The target was an EthD domain-containing protein from Alphaproteobacteria, possibly a single domain of a longer chain. The site was a largely helical surface carrying both charged and nonpolar side chains, and the binder was a nanobody. Everything said here about binding, structures and outcomes alike, came from computational prediction rather than measurement.

Target sequence: MIKLIYALRRRNDFSLQAFHERWLVHGRLVTEVAAAIRASDYFQSHTIDAPVNVQLAAMRGITAPPFDGVAEIWWTSLDELMIGAASREGQAAYARLLEDERQFIDLANSSIFLTEEHTIFGNRGRR

Starting nanobody: DVQLQESGGGSVQAGGSLTLSCTASGLTQTPPLRGWYRQAPGKERELIATITKSGFYLYKDSVQGRFIITRDNTGDNTKSTVTLQMNRLKPEDTAVYYCNTLDPNGHKETWGQGTRVTVSS

In silico complex, binder last:
């Protein structure tokens, strides 16, 4: 299985709360097109506006601001991703997704990349 | 626990209108997302409309311009009502309509029992 990580920064005209709400609507669109892109799973991690975030970064000397959220899209294989991306319905789905993303995501300051997951220890809380 | 009460279903002739209503109770906070789905016999459940507490929305293409989703953002935080105004109804809109709510943490969806809509030609 492979996983796409999409680390998101919101456009300047969105508060964090409004961005997270708008992103839920985008999540419904991803659900509608999931078969066309052959995705097996989709998750959104919404950044929590918690005071402890400042301390976590400061303890490590981290100065880069946190992302506003992280999306995960999963495929059973890289081949499945490529089949969806090459199909007419998959291409239409990706175009529709990108057009919606432009409405609320600061694309220039976001990051997107493929990963392989390695389990280091259990995932009891993820179920 | 969150409970959903749906109302407003029934029979109508093509070209008619119906208003569906769904009240969520047992809430501790205003839900971030409310929605309406439908399922026709032998078909999969499909999203019709969804709306956030701030008013961001999405409609299925086939109902765009005919259906209007709204939600009541007034009253106390223990109740939330979402409404679907269905105009210019067609026989193909015949289905069981389900309302849904997403919990404040975005982890659990709760579904209504469904309300039947029948559109006769």
């Amino acid at each position: 299985m492979i996983k796409l990580i999409y680390a998101l920064r919101r456009r300047n005209d969105f508060s964090l709360q409004a961005f997270h709400e708008r992103w839920l609507v985008h999540g419904r669109l991803v659900t509608e097109v999931a078969a066309a892109i052959r995705a097996s799973d989709y998750f959104q991690s919404h950044t929590i506006d918690a005071p402890v975030n400042v301390q976590l970064a400061a303890m490590r000397g981290i100065t880069a601001p946190p992302f506003d959220g992280v999306a995960e899209i999963w495929w059973t294989s890289l081949d499945e991703l490529m089949i969806g991306a090459a199909s007419r319905e998959g291409q239409a789905a990706y175009a529709r997704l990108l057009e919606d993303e432009r409405q609320f995501i600061d694309l220039a300051n976001s990051s997107i990349f493929l990963t392989e997951e390695h389990t280091i220890f259990g995932n009891r809380g993820r179920r | 626990d969150v409970q959903l009460q749906e109302s407003g279903g029934g029979s109508v002739q093509a070209g008619g209108s119906l208003t569906l209503s769904c009240t969520a109770s047992g809430l501790t906070q205003t839900p971030p997302l409310r929605g309406w789905y439908r399922q026709a016999p032998g078909k999969e459940r499909e999203l019709i409309a969804t709306i956030t507490k701030s008013g961001f929305y999405l409609y299925k293409d086939s109902v765009q311009g005919r259906f209007i989703i709204t939600r009541d953002n007034t009253g106390d935080n223990t109740k939330s009502t979402v409404t679907l105004q269905m105009n210019r109804l067609k026989p193909e809109d015949t289905a069981v309509y389900y309302c849904n709510t997403l919990d404040p943490n975005g982890h659990k969806e709760t579904w209504g029992q469904g309300t039947r809509v029948t559109v006769s030609s």

Residues were numbered sequentially along each chain, without an antibody numbering scheme. In the starting model, the nanobody's CDR2 loop gathered around target Glu21, while parts of CDR1, CDR3 and the framework met target Leu24 and Arg28.

The first trial, Thr50→Asp + Phe56→Ala + Leu58→Ile in CDR2, was predicted to be very damaging, and no reliable complex emerged. Phe56 had lain against target Phe14, Ala18, Glu21 and Arg22, a surface alanine was probably too small to cover. Thr50 had grazed target Arg28 and Leu58 had rested on Val25, however, so any of the substitutions could have contributed.

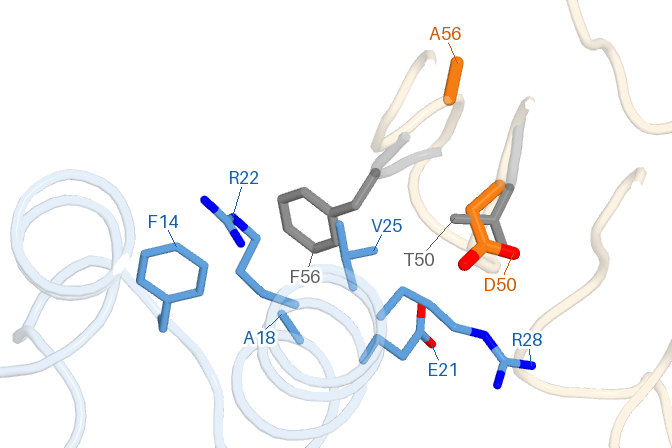
Phe56→Ala and Thr50→Asp, overlaid on the earlier pose near target Phe14, Glu21, Arg22 and Arg28, with old side chains gray, new ones orange and target residues blue. Here and below, any dashes link polar atoms that lie close in one sampled model; a bond that most other predictions lack is treated as absent in the text.

Next, Leu102→Phe in CDR3 was predicted to be advantageous, and it became the working design. The leucine had touched target Leu24, whereas the ring lay against Arg28, plausibly because an aromatic face suits arginine's flat, charged end. Elsewhere on the binder, Pro104 took up Leu24, Asp61 formed a salt bridge with target Arg96, and Leu58 shifted from Val25 toward Arg28. Pro32 eased away from Leu24, and Lys53 from Glu21.

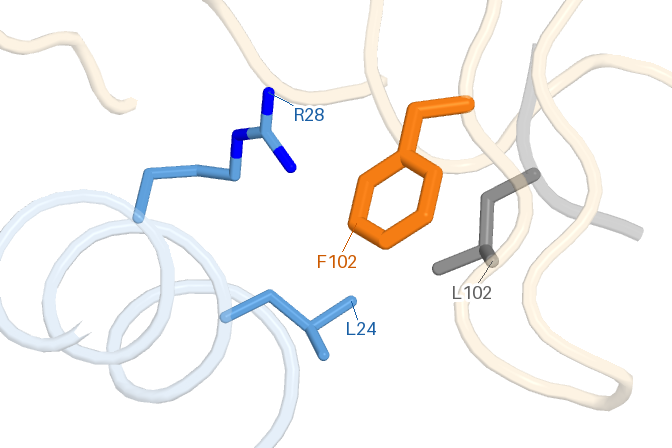
Leu102→Phe beside target Leu24 and Arg28.

With Pro32→Phe + Ser54→His + Phe102→Glu, the nanobody was expected to be a much weaker binder. It had no dependable pose. Pro32 had only brushed target Leu24, but Ser54 had hydrogen-bonded to Glu21 through backbone and side chain, and Phe102 had covered Arg28. Disturbing both regions may have cost more than a new negative charge near the arginine could repay.

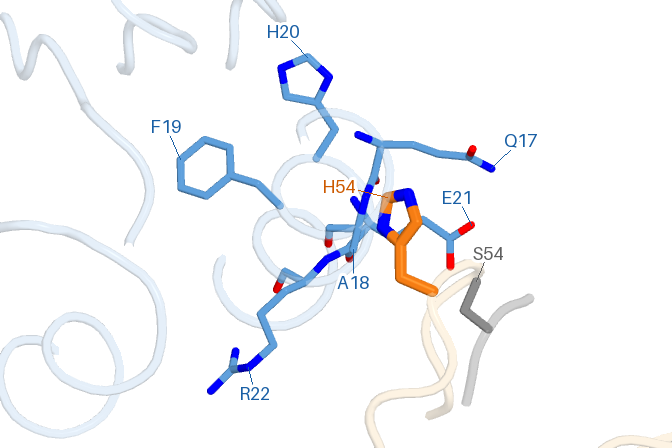
Ser54→His, overlaid on the earlier pose near target Gln17, Ala18 and Glu21.

Thr50→Arg alone was predicted to be severely damaging. In the working design, this small CDR2 residue sat against target Arg28. The variant could not be placed with confidence, perhaps because it pushed a long, positive side chain toward another.

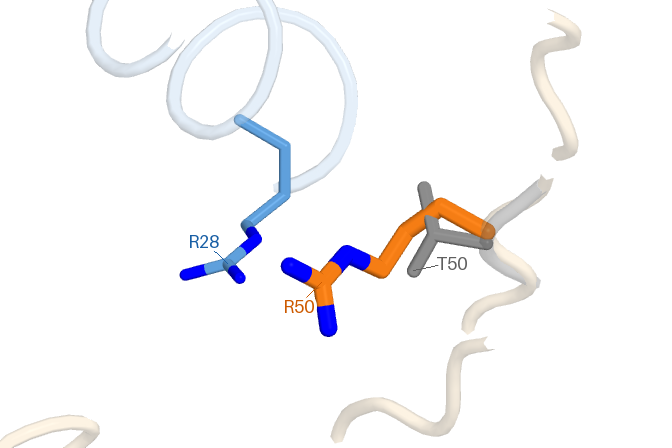
Thr50→Arg, overlaid on the earlier pose beside target Arg28.

A far weaker binder was expected from Leu33→Ser + Tyr57→Phe + Tyr59→Leu, which gave no trustworthy complex. The CDR2 tyrosines had only skimmed target Val25 and Arg96, while Leu33 in CDR1 had spanned Leu24 and Arg28. Losing that nonpolar cover was a plausible cause, though it was not tested alone.

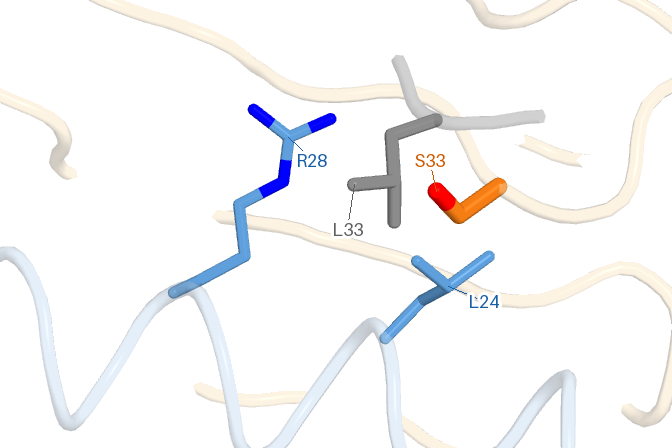
Leu33→Ser with target Leu24 and Arg28.

In the sixth trial, Phe56→Tyr was predicted to be strongly damaging. The ring still met target Phe14, Glu21 and Arg22, but no longer Ala18. That modest difference did not readily explain so large a setback.

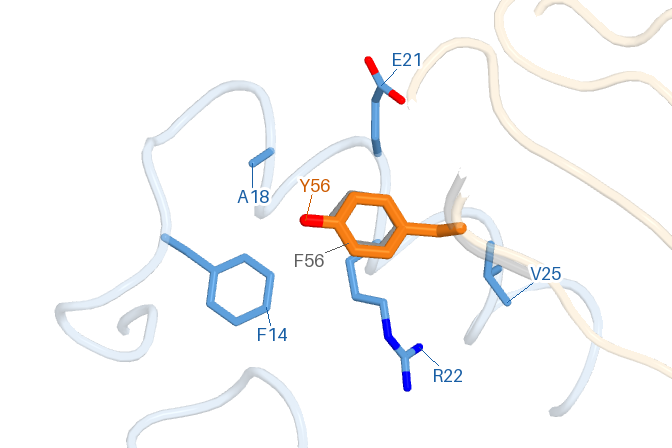
Phe56→Tyr among target Phe14, Ala18, Glu21, Arg22 and Val25.

Thr52→Glu + Phe56→Asp + Leu58→Ile was expected to produce a much weaker binder, and its placement was uncertain. Thr52 had hydrogen-bonded to target Glu21, Phe56 had lain across the same residue, and Leu58 had touched Arg28 and Leu29. Putting acids around a glutamate probably brought repulsion, on top of the loss of the ring.

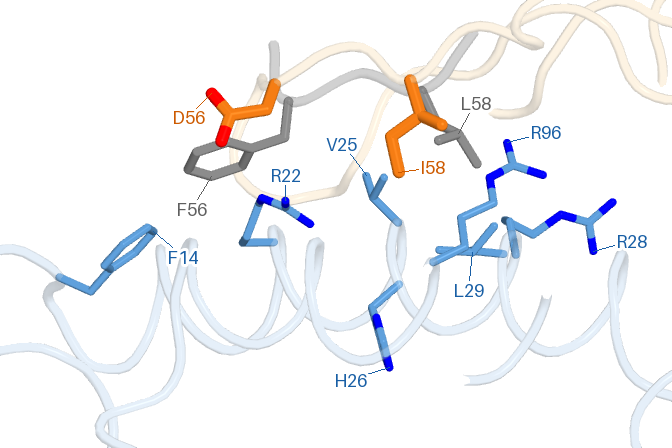
Phe56→Asp and Leu58→Ile, overlaid on the earlier pose near target Phe14, Arg22, Arg28 and Leu29.

On its own, Ser54→Tyr was predicted to be highly damaging. No convincing pose remained. Serine held its hydroxyl close to the backbone, letting both reach target Glu21. Tyrosine carried its hydroxyl at the far end of a ring and presumably could not reproduce that compact arrangement.

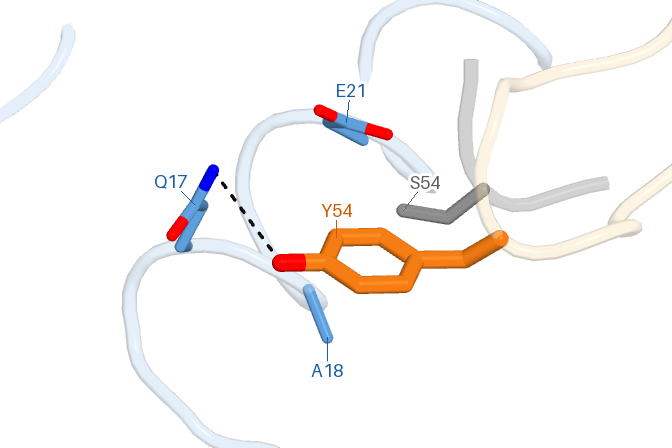
Ser54→Tyr near target Gln17, Ala18 and Glu21.

The combination Pro32→Trp + Leu33→Phe + Leu58→Trp was expected to be a far weaker binder, without a settled position on the target. The original residues had lain along target Leu24, Arg28 and Leu29. Although the replacements were hydrophobic, their combined bulk may have crowded the interface.

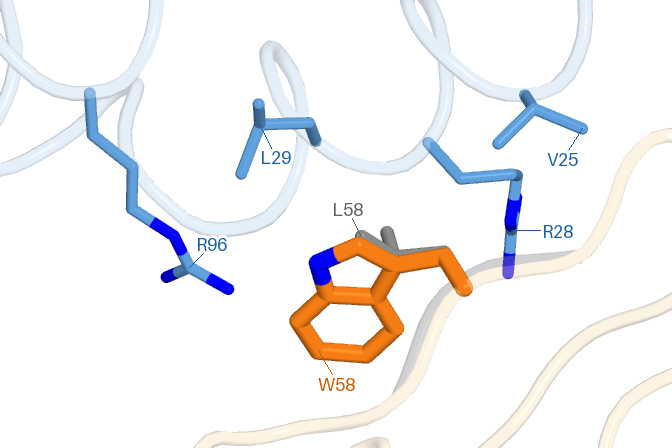
Leu58→Trp, overlaid on the earlier pose near target Val25, Arg28, Leu29 and Arg96.

Thr52→Ser + Lys108→Gln + Glu109→Asp was predicted to be advantageous and was carried forward. Ser52 kept the hydrogen bond to target Glu21, and Asp109 in CDR3 kept the salt bridge to Arg28. Position 108 made no lasting contact before or after. New hydrogen bonds joined the backbones of binder Leu47 and Lys53 to target Glu32 and Glu21, respectively, and binder Asn100 to Arg28. Smaller side chains with the same chemistry may have allowed a closer fit, but no single substitution could take the credit.

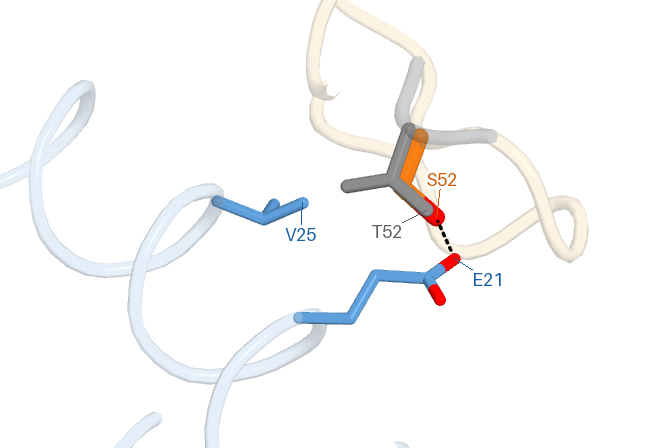
Thr52→Ser beside target Glu21 and Val25.

After Lys53→Ile + Phe56→Tyr + His107→Gly, the nanobody was expected to be a stronger binder, and this became the working design. Ile53 preserved the backbone hydrogen bond to target Glu21, and Tyr56 met Phe14, Glu21 and Arg22 but not Ala18. Position 107 in CDR3 had no steady contact in either form, and binder Asn100 lost its bond to Arg28. These contacts did not explain the gain. Since Phe56→Tyr alone had fared badly in an earlier design, its effect apparently depended on the surrounding sequence.

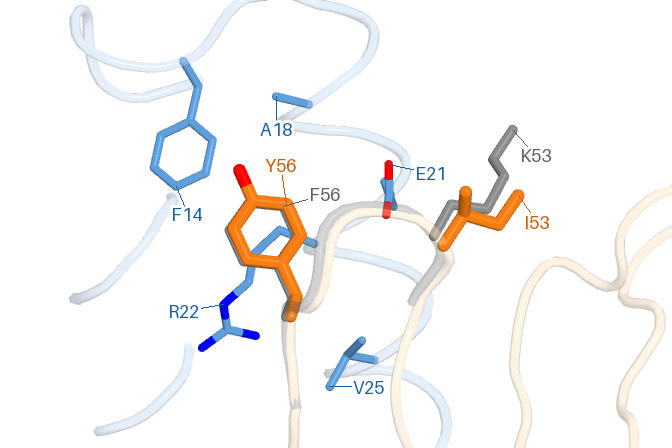
Phe56→Tyr and Lys53→Ile with target Phe14, Ala18, Glu21 and Arg22.

Ser52→Leu was predicted to be very damaging, leaving no credible complex. Threonine and serine had each offered target Glu21 a hydroxyl here. Leucine was larger and had no side-chain donor, which suggested that the position needed a small hydrogen-bonding residue.

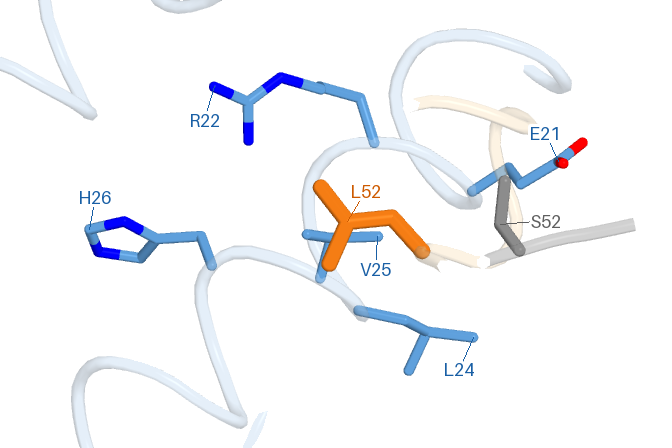
Ser52→Leu, overlaid on the earlier pose near target Glu21, Leu24 and Val25.

A much weaker binder was expected from Leu58→Glu, for which no reliable pose was found. Leu58 now rested on target Leu29. Glutamate probably replaced that hydrophobic contact with a charge that was costly to bury.

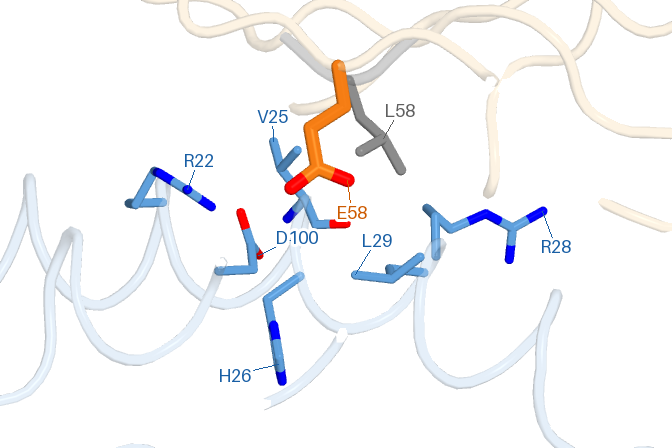
Leu58→Glu, overlaid on the earlier pose near target Val25, Arg28 and Leu29.

Gly55→Tyr + Tyr59→Leu + Asp109→Glu was predicted to be severely damaging, and the binding mode became uncertain. Gly55 and Tyr59 had lightly touched target Glu21 and Arg96, and Asp109 had paired with Arg28. Glutamate had made that same salt bridge in earlier designs, so suspicion fell more on CDR2, where replacing glycine might have strained the loop.

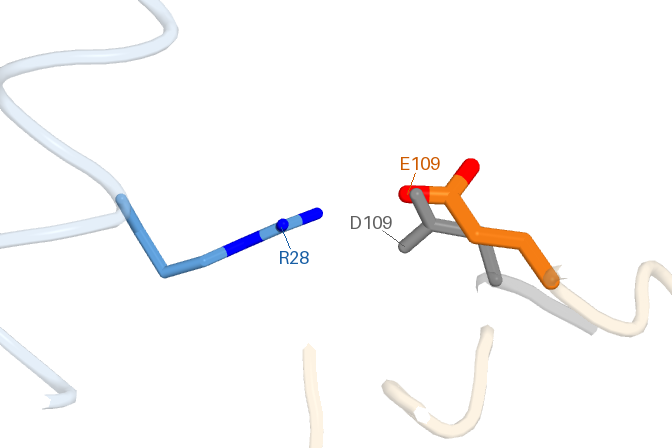
Asp109→Glu, overlaid on the earlier pose beside target Arg28.

With Leu33→Tyr + Tyr57→Phe + Phe102→Arg, a far weaker binder was expected, and the model offered no firm placement. Leu33 and Phe102 had both lain against target Arg28, while Tyr57 had just reached Val25. Added bulk and positive charge beside the arginine were likely liabilities, though their effects could not be separated.

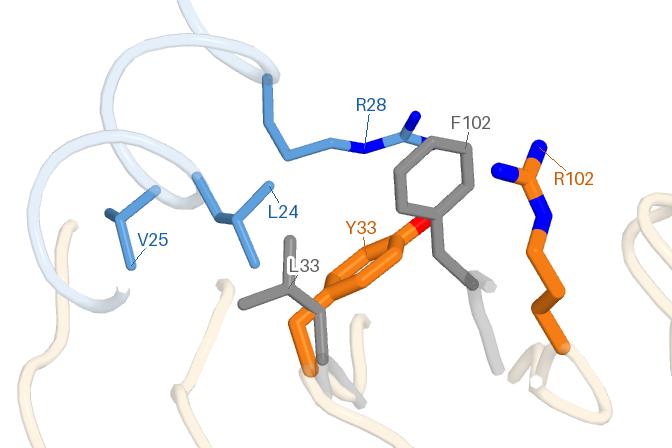
Leu33→Tyr and Phe102→Arg, overlaid on the earlier pose near target Leu24, Val25 and Arg28.

Ser54→Arg + Tyr56→Lys + Tyr57→Met was predicted to be strongly damaging. No dependable complex formed. Positive charges might have seemed suited to target Glu21, but they replaced Ser54's compact hydrogen bonding and Tyr56's cover of Phe14, Glu21 and Arg22, while Tyr57 had made only a glancing contact with Val25. Shape may have mattered more here than charge.

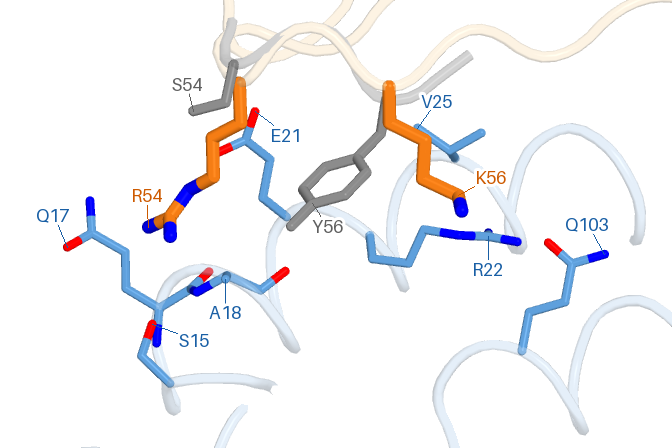
Tyr56→Lys and Ser54→Arg, overlaid on the earlier pose near target Ala18, Glu21 and Arg22.

The best design overall came from the eleventh trial and carried Thr52→Ser + Lys53→Ile + Phe56→Tyr + Leu102→Phe + His107→Gly + Lys108→Gln + Glu109→Asp. It was expected to be a far stronger binder than the starting nanobody, and its interface was modelled with confidence.

Final nanobody: DVQLQESGGGSVQAGGSLTLSCTASGLTQTPPLRGWYRQAPGKERELIATISISGYYLYKDSVQGRFIITRDNTGDNTKSTVTLQMNRLKPEDTAVYYCNTFDPNGGQDTWGQGTRVTVSS

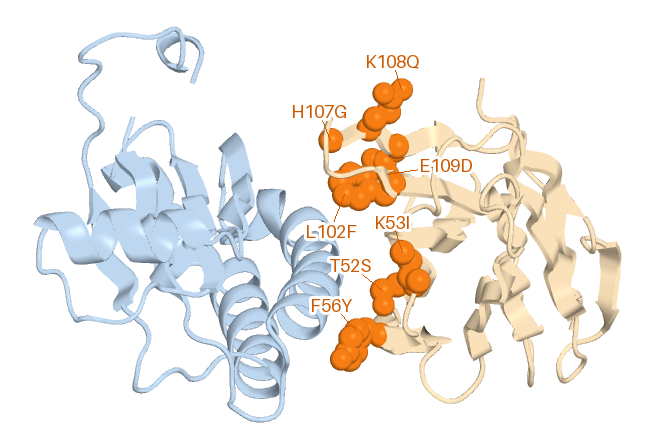
The final complex, with the target pale blue, the binder pale orange and side chains that differ from the start as orange spheres.

Taken together, the predictions favored a binder built around target Glu21 and Arg28. At Glu21, they favored small hydroxyl side chains at binder positions 52 and 54, supported by backbone hydrogen bonds from 53 and 54. An aromatic ring at 56 extended the contact to target Phe14 and Arg22, with tyrosine suitable only in some sequence settings. At Arg28, they favored an aromatic ring at binder position 102, an acid at 109 and a small residue at 50, alongside a hydrogen bond from framework Tyr37. Binder Leu33, Pro104 and Leu58 supplied nonpolar cover for target Leu24 and Leu29, and the Leu47 backbone reached Glu32.

The clearest things to avoid, judging by single substitutions, were bulky residues at 52 or 54, arginine at 50 and an acid at 58. Replacing Leu33, or giving up the ring at 56 or 102, also looked unfavorable in the predictions, although those changes were only tested in combinations.